Engineer: Which surface of the target does this binder cover?

Analyst: A helical face of a plasmid stabilization protein from Bacteroidia, where charged side chains surround a hydrophobic patch. All structures and outcomes here are computed predictions, not measurements.

Engineer: The target sequence is: MSYPVRYSTRAYTEYEEILEYVFENFGANVAAKIDRYFEEMIDHIAVNPYLYPYSNKKKNLRRCVISSQTTLYYRFNGEYVELASFRGNRMNPETLSL

The starting minibinder, 87 residues long, is: MSLYKNAKSEQEEIAIAALKMLFFRIDKLENDAEGVDIEKELKRVERLDKQVKKLAKESDYTGWIEELEKNLSKVKSLVKEVIAARQ

How does the binder's Ile14Gly variant compare with the start in predicted affinity?

Analyst: It falls short. Ile14, on the binder's first helix, rests against target Ala28 and Asn29, which glycine only grazes. New contacts form elsewhere but apparently cannot replace the missing side chain.

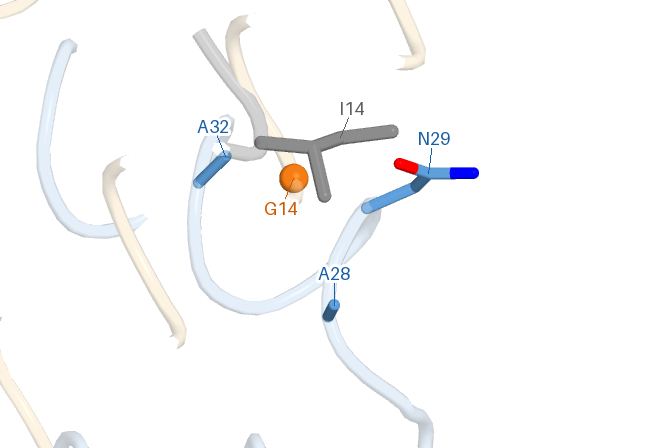
Ile14Gly beside target Ala28, Asn29 and Ala32, with the old side chain gray, the new residue orange and target residues blue. Each close-up shows one of several predicted models, with close polar atoms joined by dashes; a bond that most other predictions lack is treated as absent in the text.

Engineer: Would Glu13Asp likely compromise the binder's hold?

Analyst: Unlikely; the predicted hold stays about the same. The shorter aspartate gives up packing against target Arg36 but keeps the salt bridge, which seems sufficient.

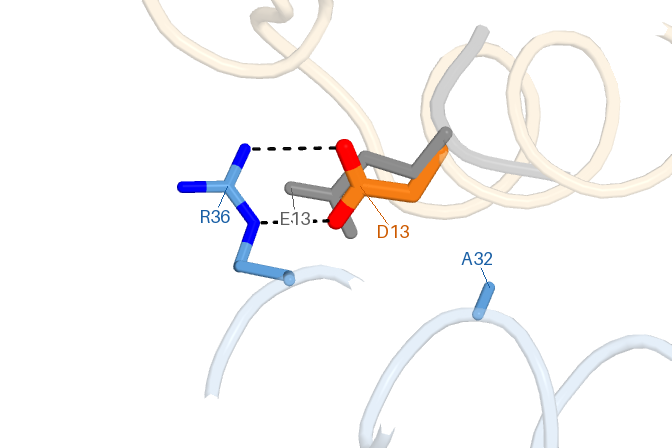
Glu13Asp beside target Ala32 and Arg36.

Engineer: Is Tyr4Phe predicted to bind better, worse or the same?

Analyst: Far worse. This loop tyrosine lies against target Asp35, Arg36 and Glu39, with a hydrogen bond to Asp35 and a backbone one to Arg36. Phenylalanine keeps no stable contact, suggesting that the hydroxyl anchors the loop.

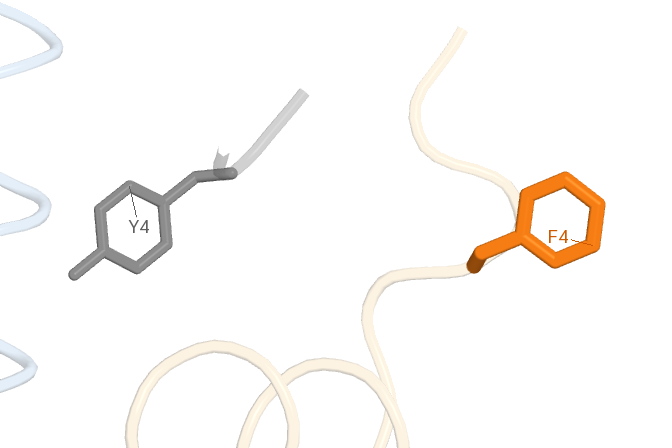
Tyr4Phe, with the old binder overlaid on the new pose and no target residue close enough to draw.

Engineer: Is the design expected to bind worse after Glu13Val?

Analyst: Yes, worse. Valine only brushes target Ala32 and Arg36, so it probably offers little here in exchange for the lost Arg36 salt bridge.

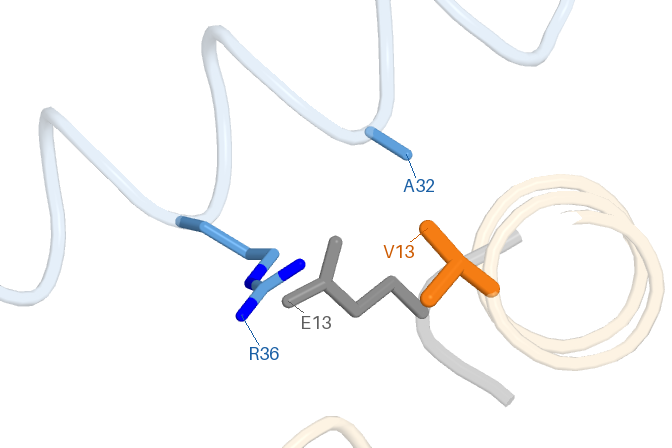
Glu13Val beside target Ala32 and Arg36.

Engineer: How does Met1Ile compare in computed affinity?

Analyst: It matches the start closely. The binder's first residue trades glancing contact with target Ser2 and Asp43 for equally faint contact with Glu39.

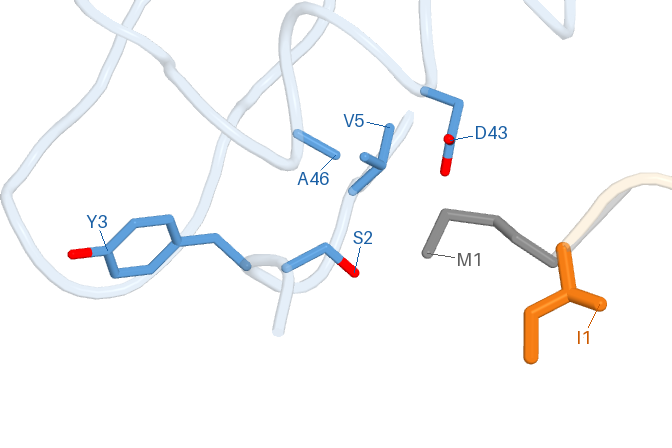
Met1Ile near target Ser2, Tyr3, Val5, Asp43 and Ala46.

Engineer: Would Arg44Asn likely weaken the hold?

Analyst: Yes, the predicted hold weakens. Arg44, on the binder's second helix, forms a salt bridge with target Glu24, whereas the short, neutral asparagine finds no lasting partner. Binder Arg25 also loses its bridge to target Glu20.

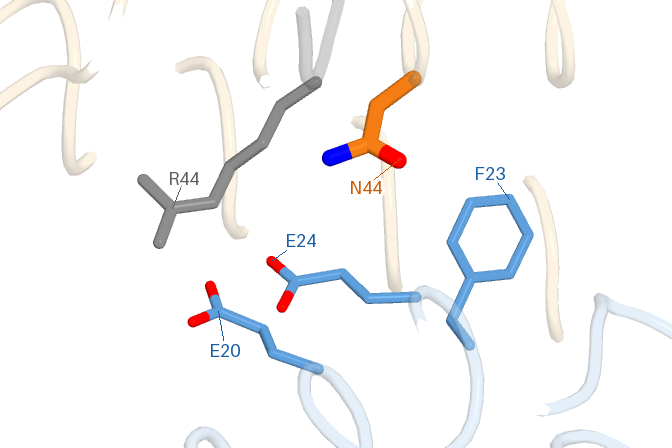
Arg44Asn near target Glu20, Phe23 and Glu24.

Engineer: Is Phe24Met better, worse or the same for modelled binding?

Analyst: Better, and it replaces the start as the current lead. On the first helix, methionine keeps phenylalanine's contacts with target Tyr12 and Glu16 but not Leu19. Binder Arg44 gains packing against target Glu20, while several other contacts disappear, including salt bridges. A flexible side chain may fit more easily, but the contacts don't explain the gain.

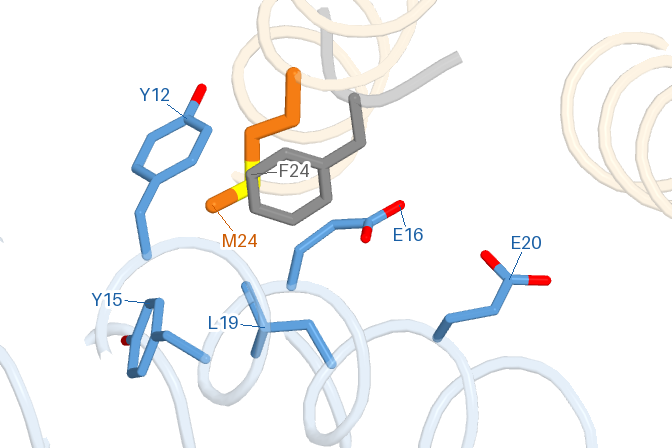
Phe24Met among target Tyr12, Tyr15, Glu16, Leu19 and Glu20.

Engineer: Is predicted binding worse with Glu10Phe added to that lead?

Analyst: Yes, far worse. Phenylalanine touches target Asn29 and Lys33 but cannot make glutamate's hydrogen bond to Asn29, and binder Met24 loses target Tyr12 as other contacts shift. This polar edge probably suits a polar partner.

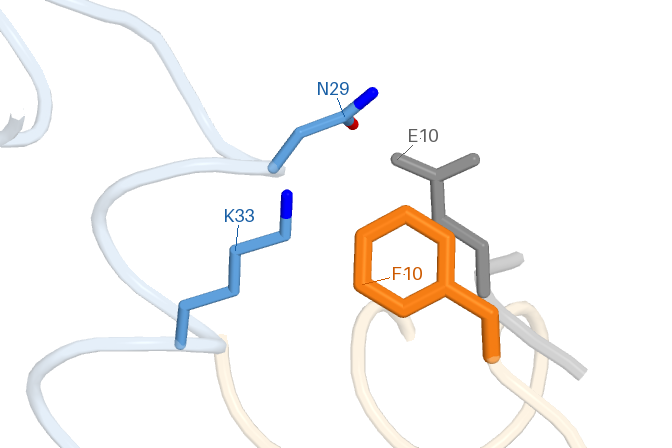
Glu10Phe beside target Asn29 and Lys33.

Engineer: How does Arg47Lys compare with the current lead in predicted affinity?

Analyst: It falls far short. Arginine lies against target Phe23 and Glu24 and forms a salt bridge with the latter, while lysine scarcely reaches Glu24. Binder Tyr4 also loses its backbone hydrogen bond. Arginine's reach and flat guanidinium group seem to matter beyond charge.

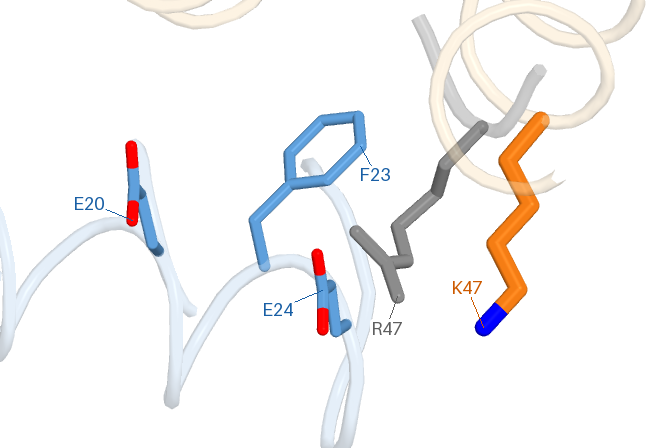
Arg47Lys near target Glu20, Phe23 and Glu24.

Engineer: Would Val82Ala likely compromise the hold?

Analyst: Unlikely; the modelled hold is about the same. Neither side chain at this third-helix position makes lasting contact with the target.

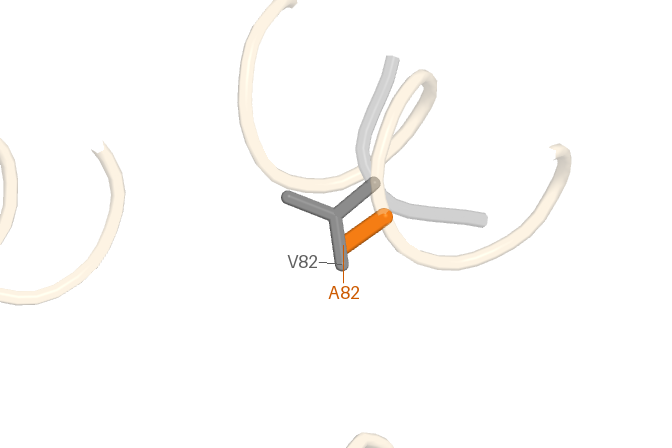
Val82Ala, with no target residue close enough to draw.

Engineer: Is Ile14Leu expected to bind better, worse or the same?

Analyst: Far worse. Leucine still meets target Ala28 and Asn29, but binder Tyr4 loses its backbone bond to target Arg36, and binder Glu10 its packing against Asn29. The different branching may nudge the helix out of position.

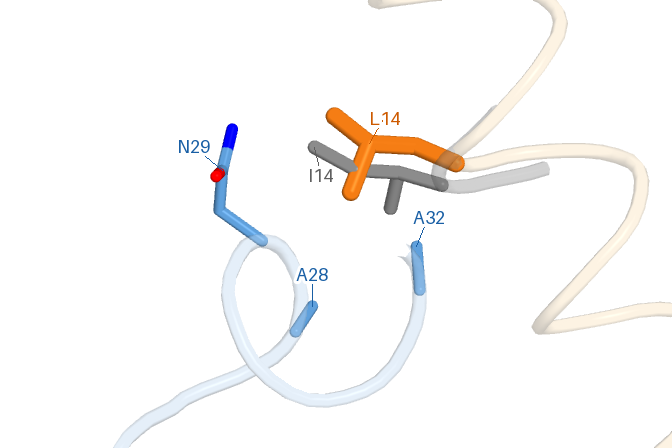
Ile14Leu beside target Ala28, Asn29 and Ala32.

Engineer: Does Lys20Arg make a worse binder in the predictions?

Analyst: No, it binds about the same. Both side chains bridge from the first helix to target Asp35 and Glu39, and arginine's extra packing against Glu39 brings no evident benefit. Either positive group seems to serve.

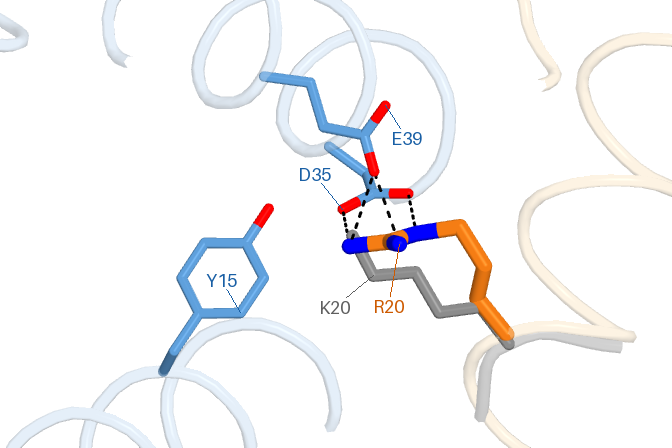
Lys20Arg beside target Tyr15, Asp35 and Glu39.

Engineer: How does the expected affinity of Tyr4Thr compare with the current lead's?

Analyst: It falls far below. The predicted placement is too uncertain to read contacts from. Threonine has a hydroxyl, but is probably too short to reproduce tyrosine's packing and its bond to target Asp35.

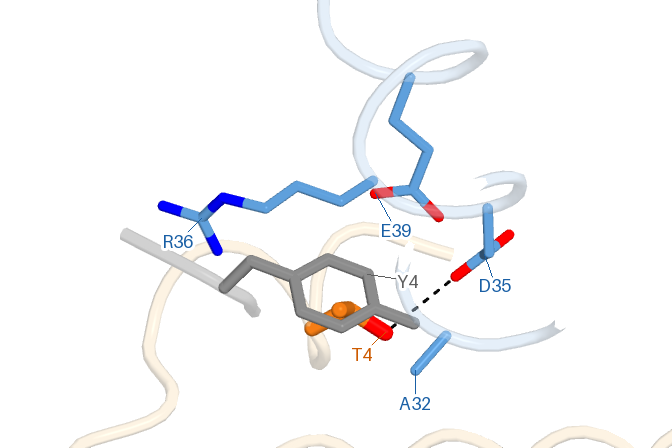
Tyr4Thr with target Ala32, Asp35, Arg36 and Glu39.

Engineer: Would Ser2Glu likely loosen the hold?

Analyst: Yes, it is predicted to. In the current lead, this loop serine hydrogen-bonds to target Glu39. Glutamate makes no stable contact, plausibly because like charges repel, and binder Arg47 loses its bridge to target Glu24.

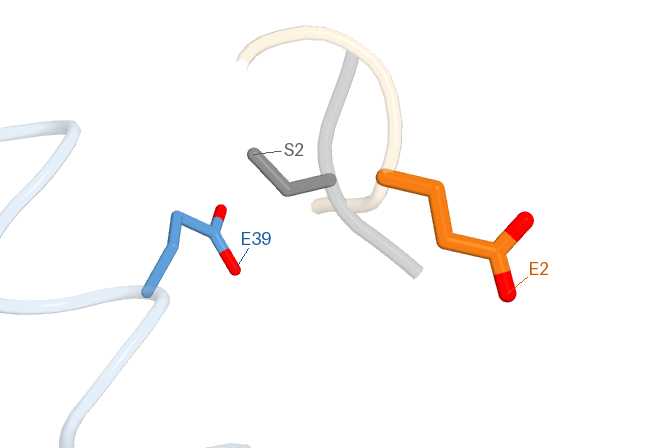
Ser2Glu near target Glu39.

Engineer: Is Ala17Phe better, worse or the same for predicted binding?

Analyst: Better, and it joins Phe24Met in the current lead. From the first helix, alanine touches only target Ala32, whereas phenylalanine also reaches Leu19, Phe23, Ala28 and Ala31. Filling that hydrophobic patch probably explains the gain. Among other shifts, binder Glu10 gains a salt bridge to target Lys33, and binder Met21 trades target Phe23 for Leu19.

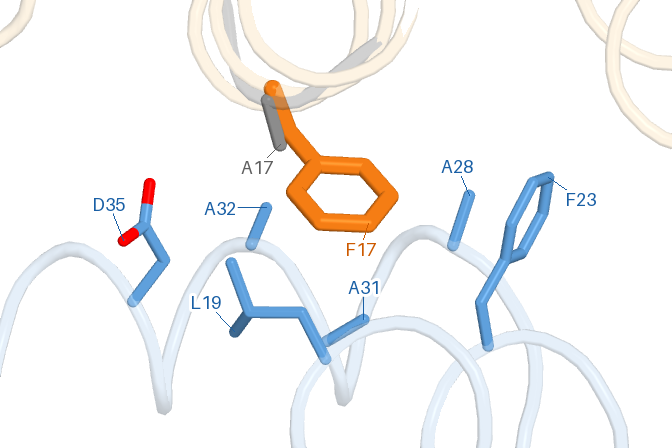
Ala17Phe among target Leu19, Phe23, Ala28, Ala31 and Ala32.

Engineer: Is that lead expected to bind worse after Ile14Pro?

Analyst: Yes, far worse. Proline still touches target Ala28 and Asn29, so the contacts don't explain it. Lacking a backbone amide hydrogen, proline may disturb the first helix.

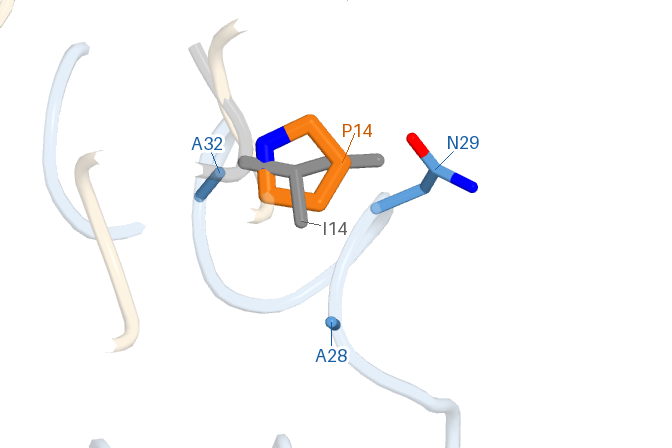
Ile14Pro beside target Ala28, Asn29 and Ala32.

Engineer: How does Glu13Val compare in predicted affinity when made on the current lead?

Analyst: It matches the lead closely. Valine again loses the bridge to target Arg36, but now settles against Ala32, while a few contacts elsewhere lapse. The mutation hurts the starting design, so the two retained mutations may make that bridge less necessary.

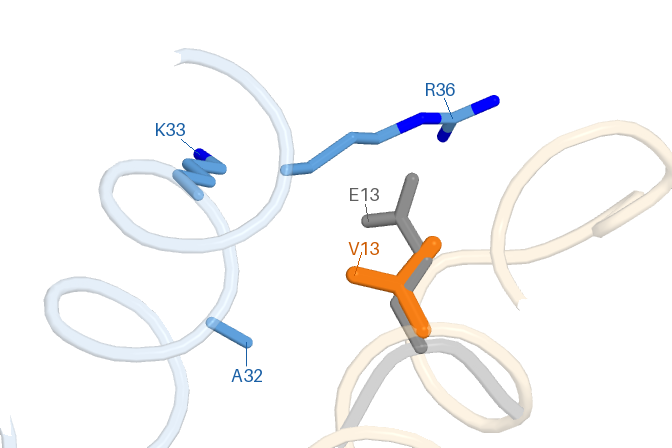
Glu13Val beside target Ala32, Lys33 and Arg36.

Engineer: Which design comes out best overall?

Analyst: The one carrying Phe24Met and Ala17Phe, predicted to bind far better than the start, with a confidently modelled interface. Its sequence is: MSLYKNAKSEQEEIAIFALKMLFMRIDKLENDAEGVDIEKELKRVERLDKQVKKLAKESDYTGWIEELEKNLSKVKSLVKEVIAARQ

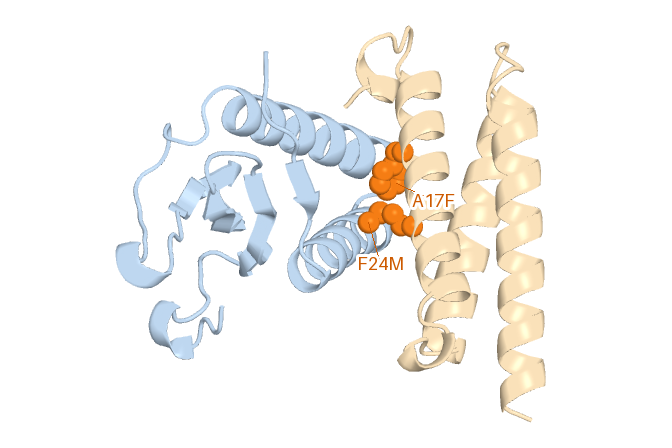
The final complex, with the target pale blue, the binder pale orange and the Ala17Phe and Phe24Met side chains as orange spheres.

Engineer: What does this target want from a binder?

Analyst: The predictions favor a large hydrophobic side chain, phenylalanine, at binder position 17, filling the patch around target Leu19 and Phe23. They prefer methionine to phenylalanine at 24, and isoleucine to glycine, leucine or proline at 14.

Around that core they favor specific polar partners on the binder: Tyr4 for target Asp35, Ser2 near target Glu39, Glu10 by target Asn29 and Lys33, and Arg44 and Arg47 facing target Glu20 and Glu24. Binder position 20 accepts lysine or arginine, and an acid at 13 appears to matter less once the core is improved. Positions 1 and 82 tolerate the mutations tried.

They disfavor an acid at binder position 2, phenylalanine at 10 and asparagine at 44, as well as seemingly conservative swaps at 4, 14 and 47, where a hydroxyl, a branch point or the shape of a charged group appears to count heavily.